Client: A phenylalanine sits in a loop beside the helices of this site on RuvC, a crossover junction endodeoxyribonuclease from Caldisericota. My binder is an antibody Fv.

Target: MDRKIDKFTVLGVDPGVATTGFAIVEKEKDQINLIKYGVIKTNKNAELGERLGVLYKNLSEIFSNYNIDFVAVEKIFFNTNLKTVVSVSEARGVVLLSSFIHNKKVFEYTPLEAKKTVVGFGRASKSEIQDTLKAILNLNEPPKPDDAADAIALALCHIYSYNFYLKAQDD

Starting design: VH: QVQLQESGPGLVKPSETLSLTCTVSGGSLDDSILSWIRQPPGKGLEWIGYIIVDVIALYNPSLRSRVTISVDTSKNQFSLKLSSVTAADTAVYYCARAPQEPFQPKVNFDIWGQGTMVTVSS VL: DIQMTQSPSSLSASVGDRVTITCQASQDIGSGLNWYQQKPGKAPKLLIYDASSLQTGVPSRFSGSGSGTDFTFTISSLQPEDIATYYCQQFTGYLVTFGLGTKVDIK

Predicted complex (target, then binder):
Amino acid sequence: MDRKIDKFTVLGVDPGVATTGFAIVEKEKDQINLIKYGVIKTNKNAELGERLGVLYKNLSEIFSNYNIDFVAVEKIFFNTNLKTVVSVSEARGVVLLSSFIHNKKVFEYTPLEAKKTVVGFGRASKSEIQDTLKAILNLNEPPKPDDAADAIALALCHIYSYNFYLKAQDD
Amino acid sequence: QVQLQESGPGLVKPSETLSLTCTVSGGSLDDSILSWIRQPPGKGLEWIGYIIVDVIALYNPSLRSRVTISVDTSKNQFSLKLSSVTAADTAVYYCARAPQEPFQPKVNFDIWGQGTMVTVSS
Amino acid sequence: DIQMTQSPSSLSASVGDRVTITCQASQDIGSGLNWYQQKPGKAPKLLIYDASSLQTGVPSRFSGSGSGTDFTFTISSLQPEDIATYYCQQFTGYLVTFGLGTKVDIK
């Protein structure tokens, strides 16, 4: 059966007002290509609206310059610090809005799901995640910084989960 | 019941490419993690790599530059190519599979082929 | 890269003896460790998966324990048919590493 998705590109996003990690990962059959990754930083001295505007502009440029099929974003947990939850929620809102405006489907994954997919267990350290990403993507160095590496992990989680999700729907 | 069978030449000359095929019967390639493992005579097991069809292919870092694993879904087969072989590549070659699970690839090889001996010699 | 140190490299024991084999990982691998039996001239056979889960059809005299870095495989009462080489195998991070094996013989 040849209706499966042979090629697609995922934008993984680890949202935050100060720093948002992103990764553009292409899957073509059994090959995974890391197209680009990095962080979007905002000026800590700027007003919140200006900072969110910088995030929006950068995401819009990504959608304009790359053929993104899916967005994979970290799911929020309420058992973290309240200031952290608020900041992540604000940045995540911009990710969702920009994805909607550009007609991109958004999928959400917990940090536990992303860690299990990449490393095989949920208590993995950040260095274990980064070393594994180096191996999976055949990189010269483990990907840095942590926020960008986490975005790569989210993209890989989607790649693994989406193919399994399609198989489960055929039941 | 799923069964695996290795096939290919038993003798390969140094510097050439070792080429093996694993035929899967009684099951689908799509529900499995499909792997090649080798064992030099009198020595332990060495993982070569695996493929999850239409998801990812991964290789042992020590062999990555010389290894390709590929799938032919029309024949229900997956294959190994190992380039630039030397005498150190003489081994029994096994194909094996692990069941695919959501969110976590658990690589527990529950089905193995019987193995095929490949000798690298002039 | 995750390295697996398996001990001992060989052992001999009498029928009915308790046999213990250990495997140590160079870093935390959670419960991501399997045990295989390989009889002479045969392919390996999965006995224990996820550190402690018994594969279907495997006799209950085989067991596994441990998590993190230290893992133990036990044969509670060695039988003549248990003559084999035993391998641990980790799979954390998609990559697979086997231990060097433990050859078990009967005295």

Consultant: All structures and binding changes here are computed, and none is measured. H: and L: mark the antibody's heavy and light chains, each numbered sequentially; unprefixed residues, like that Phe121, are the target's. Each design is made from the running best and compared with it.

Client: What comes of H:V55N in CDR-H2 with L:T92L in CDR-L3?

Consultant: This design is predicted to bind more weakly. Originally H:Val55 rests against Tyr160 and Asn163, and L:Thr92 against Val119 and Phe121. The variant cannot be placed reliably, and neither replacement can be blamed alone.

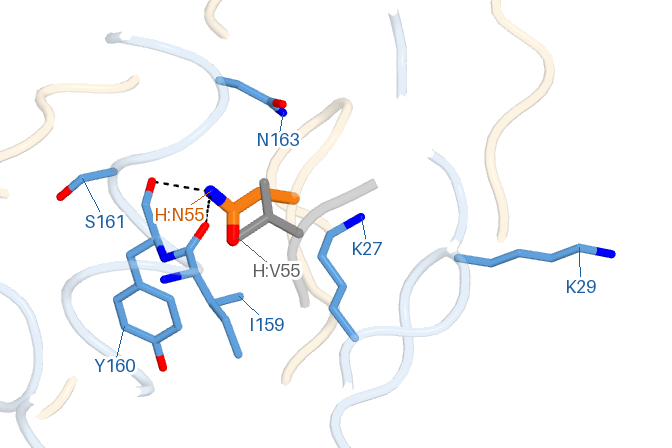
H:V55N near Tyr160 and Asn163, with the old side chain gray, the new one orange and target residues blue. These views use one predicted model apiece and draw its polar contacts as dashes; some don't hold up in repeat predictions, and the text doesn't count them.

Client: And L:T92L with H:A57L in CDR-H2?

Consultant: Computed binding goes down. H:Ala57 shares a backbone hydrogen bond with Asp30, but the new contacts are uncertain. Both pairs contain L:Leu92, which makes it a suspect without isolating it.

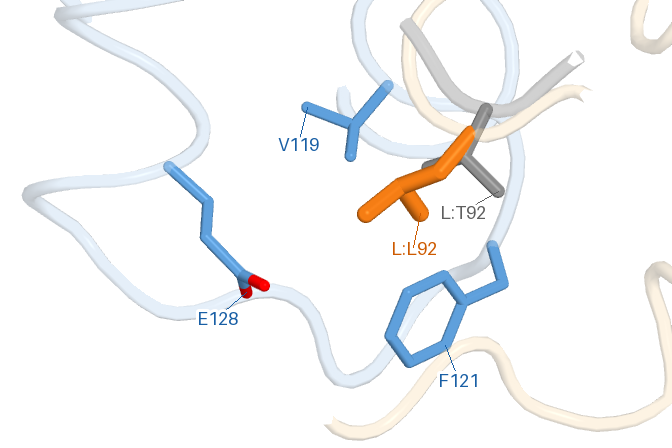
L:T92L near Val119 and Phe121.

Client: What about L:Y94E in CDR-L3?

Consultant: It is expected to reduce affinity. L:Tyr94 hydrogen-bonds to the Thr117 backbone and lies against Thr117 and Ile136. Glutamate yields no trustworthy arrangement; a negative charge may be costly in these largely nonpolar surroundings.

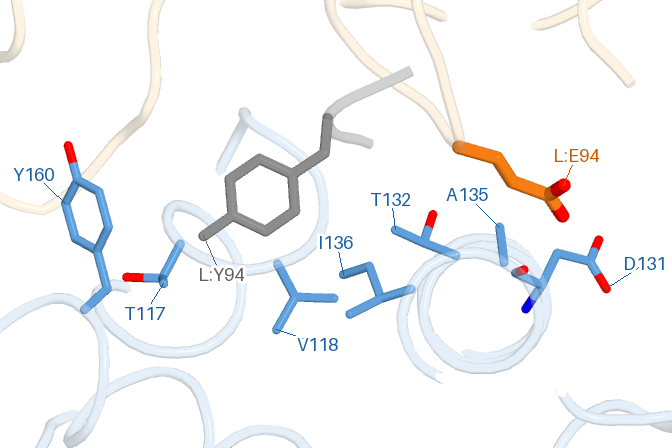
L:Y94E laid onto the earlier design's pose, near Thr117 and Ile136.

Client: How does L:T92Y fare?

Consultant: The modelled interaction gets weaker. Tyrosine's placement is unresolved, but its ring may be too bulky where threonine meets Val119 and Phe121, which would also fit the leucine designs.

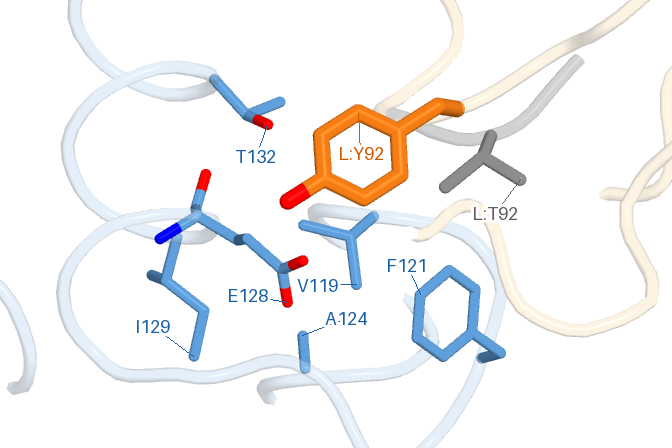
L:T92Y near Val119, Phe121 and Glu128.

Client: And H:I51R in CDR-H2?

Consultant: Predicted binding is weaker, so the start remains the running best. H:Ile51 touches Asp30. Arginine could in principle pair with that acid, but no dependable complex emerges to support a salt bridge.

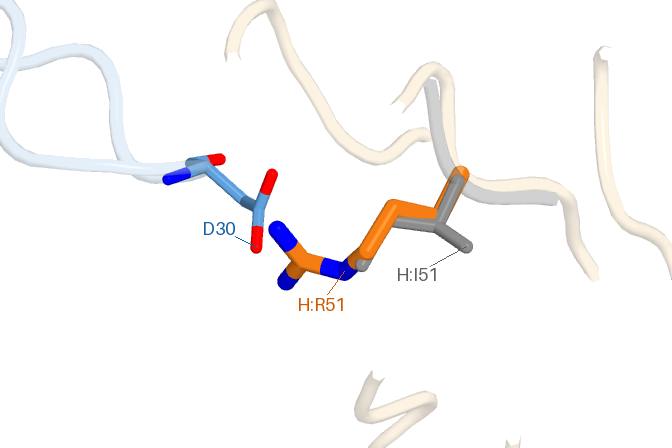
H:I51R laid onto the earlier design's pose, beside Asp30.

Client: What does L:Y94S do?

Consultant: This design is predicted to bind more tightly and becomes the running best. Serine keeps the Ile136 contact and hydrogen-bonds to the backbone of Val118 instead of Thr117. Its small, neutral hydroxyl apparently suits this backbone better than glutamate's charge. Elsewhere, H:Gln104 gains contact with Lys116, while H:Val55 leaves Asn163.

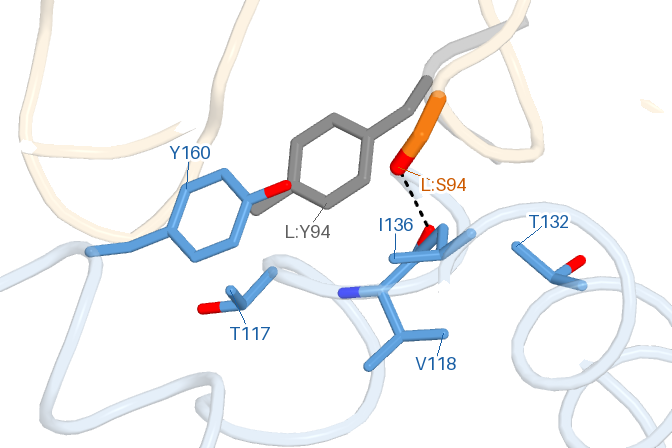
L:Y94S near Thr117, Val118 and Ile136.

Client: What about H:Q100F in CDR-H3?

Consultant: Computed binding goes up, and the replacement is carried forward. In the running best, glutamine touches Phe164; phenylalanine reaches both Tyr160 and Phe164, plausibly a better match for this aromatic helix face. H:Pro102 also gains Ser161, although H:Phe103 loses its backbone-to-backbone bond with Thr117.

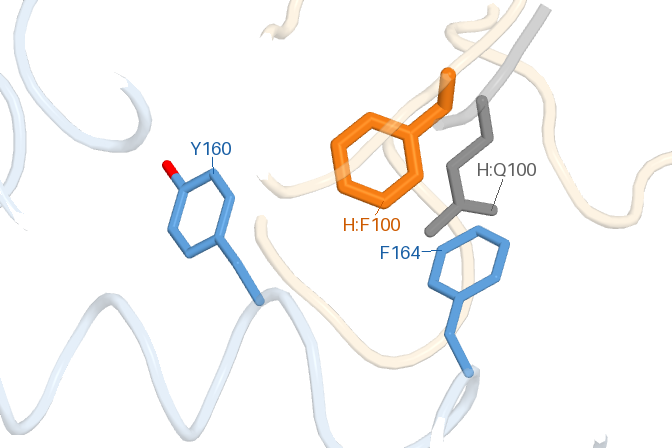
H:Q100F near Tyr160 and Phe164.

Client: And L:T92P together with L:S94Y?

Consultant: The pair is expected to enhance affinity, and both are kept. Proline retains Phe121 but gives up Val119. The restored tyrosine bonds to the Thr117 backbone and lies against Thr117, Val118 and Tyr160 instead of Ile136. Contact with Lys116 passes from H:Gln104 to H:Pro105. Proline may shape the loop so that tyrosine fits better, but their contributions are not separated.

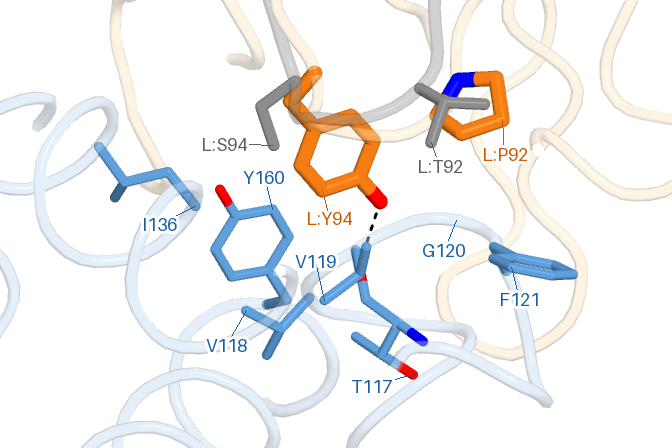
L:S94Y and L:T92P near Thr117, Val118, Phe121 and Tyr160.

Client: What happens with H:I33V in CDR-H1?

Consultant: Computed binding is essentially unchanged, so the running best stands. Neither side chain makes lasting contact with the target, which probably explains why removing a methyl group matters little.

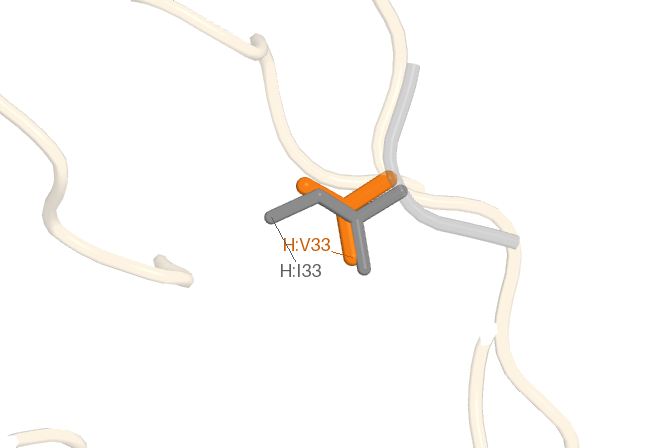
H:I33V, with no target residue close enough to draw.

Client: And H:P102T in CDR-H3?

Consultant: The modelled interaction gets weaker. Proline touches Ser161 and Phe164, and its backbone hydrogen-bonds to Thr117. Threonine keeps only Ser161, so the lost contacts may contribute.

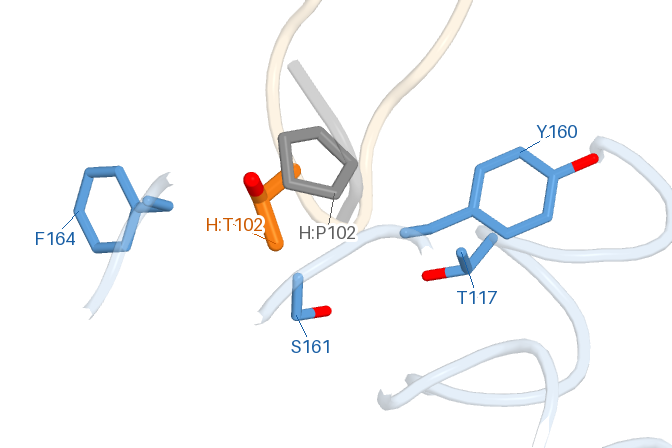
H:P102T near Thr117, Ser161 and Phe164.

Client: What of H:P105F in CDR-H3 with L:G30S in CDR-L1?

Consultant: Together they are expected to reduce affinity. H:Phe105 meets Thr117 where proline meets Lys116, and L:Ser30 turns a glancing contact with Phe121 into a fuller one. H:Asp30 gains a salt bridge to Lys167, and H:Pro102 reaches Tyr160. These gains leave the decline unexplained.

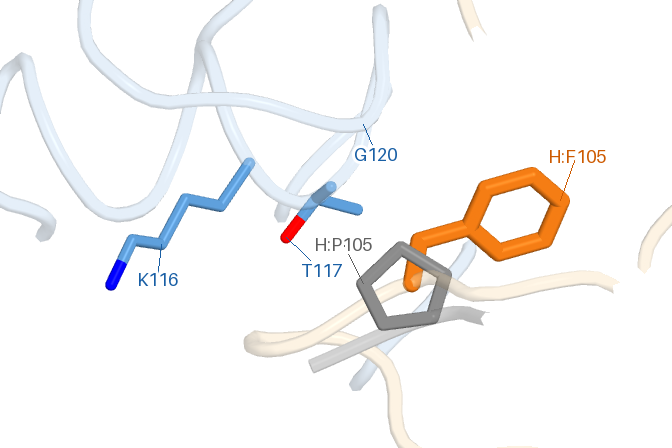
H:P105F near Lys116, Thr117 and Gly120.

Client: How about H:I56L in CDR-H2?

Consultant: Computed binding goes down. Both isomers sit against Ile32 and Tyr160, so the contacts give no reason. Isoleucine's branching near the backbone may simply fit better.

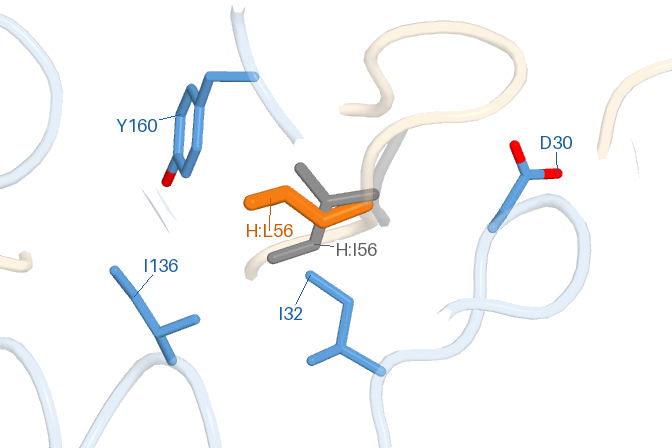
H:I56L near Ile32 and Tyr160.

Client: And H:D54G in CDR-H2 with L:Y94D?

Consultant: That design is predicted to bind far more weakly. H:Asp54, though close to the like charges of Asp6 and Asp30, touches Lys4 and makes backbone hydrogen bonds to Lys27 and Asp30. The variant has no reliable placement. Swapping the L:Tyr94 ring for an acid echoes the glutamate result, but glycine could also loosen CDR-H2.

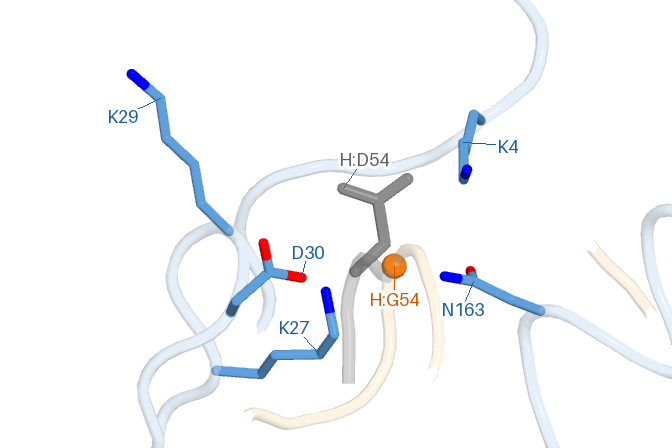
H:D54G near Lys4, Lys27 and Asp30.

Client: What does L:L95R in CDR-L3 do?

Consultant: The modelled interaction gets much weaker. Leucine rests on Ala135, while arginine's contacts cannot be established. A long, charged side chain probably suits this small nonpolar spot poorly.

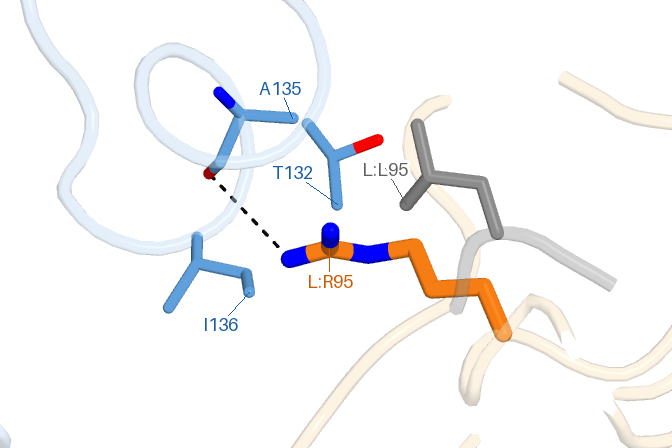
L:L95R near Thr132, Ala135 and Ile136.

Client: And H:V55I with L:F91A in CDR-L3?

Consultant: Computed binding drops sharply. H:Ile55 keeps valine's Tyr160 contact, and L:Ala91 loses only a faint brush with Val119 and Gly120. That hardly explains so large a fall. The L:Phe91 ring might support the antibody's own loops, but neither replacement is isolated.

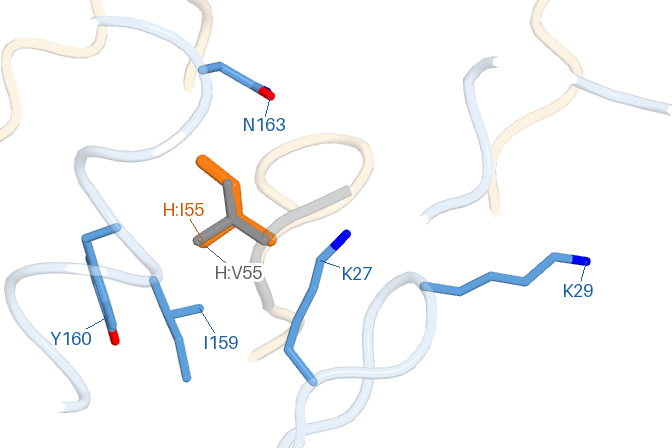
H:V55I near Tyr160 and Asn163.

Client: What about H:P102G with H:F109P, both in CDR-H3?

Consultant: Predicted affinity stays about level, and neither is adopted. Glycine only grazes Tyr160 and Phe164, giving up proline's firmer contacts, while neither H:Phe109 nor H:Pro109 steadily touches the target. Neighbours may compensate: H:Phe103 gains a backbone hydrogen bond to Thr117, and H:Gln104 bonds to the Gly120 backbone and takes over Lys116 from H:Pro105. The threonine design shows no such gains.

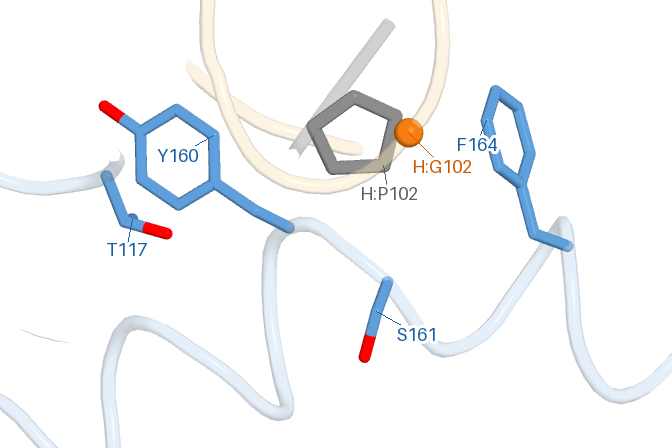
H:P102G near Thr117, Tyr160 and Phe164.

Client: Which design comes out best overall?

Consultant: The one carrying H:Q100F and L:T92P, with L:Tyr94 restored. It is predicted to bind far more tightly than the start, with moderate confidence in its modelled interface.

Final design: VH: QVQLQESGPGLVKPSETLSLTCTVSGGSLDDSILSWIRQPPGKGLEWIGYIIVDVIALYNPSLRSRVTISVDTSKNQFSLKLSSVTAADTAVYYCARAPFEPFQPKVNFDIWGQGTMVTVSS VL: DIQMTQSPSSLSASVGDRVTITCQASQDIGSGLNWYQQKPGKAPKLLIYDASSLQTGVPSRFSGSGSGTDFTFTISSLQPEDIATYYCQQFPGYLVTFGLGTKVDIK

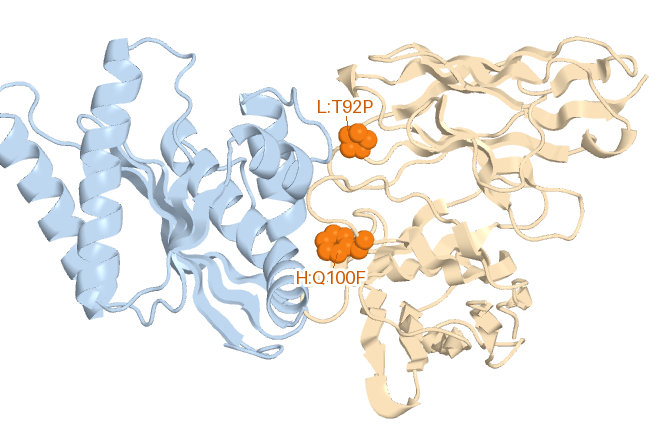
The whole final complex, target pale blue and binder pale orange, with the side chains changed by H:Q100F and L:T92P as orange spheres.

Client: So what does this target want from a binder?

Consultant: The predictions favor nonpolar cover for the helix bearing Tyr160 and Phe164: an aromatic H:Phe100, branched H:Val55 and H:Ile56, and H:Pro102 with H:Phe103 alongside. CDR-H2 also holds Asp30 through backbone hydrogen bonds from H:Asp54 and H:Ala57.

In CDR-L3, they favor compact L:Pro92 against Phe121 paired with L:Tyr94, and nonpolar L:Leu95 on Ala135. A neutral hydroxyl reaching the target backbone suits position L:94, with serine preferred while L:Thr92 is present.

They argue against bulk at L:92, acids at L:94, arginine at H:51 or L:95, threonine at H:102, and even the conservative leucine at H:56.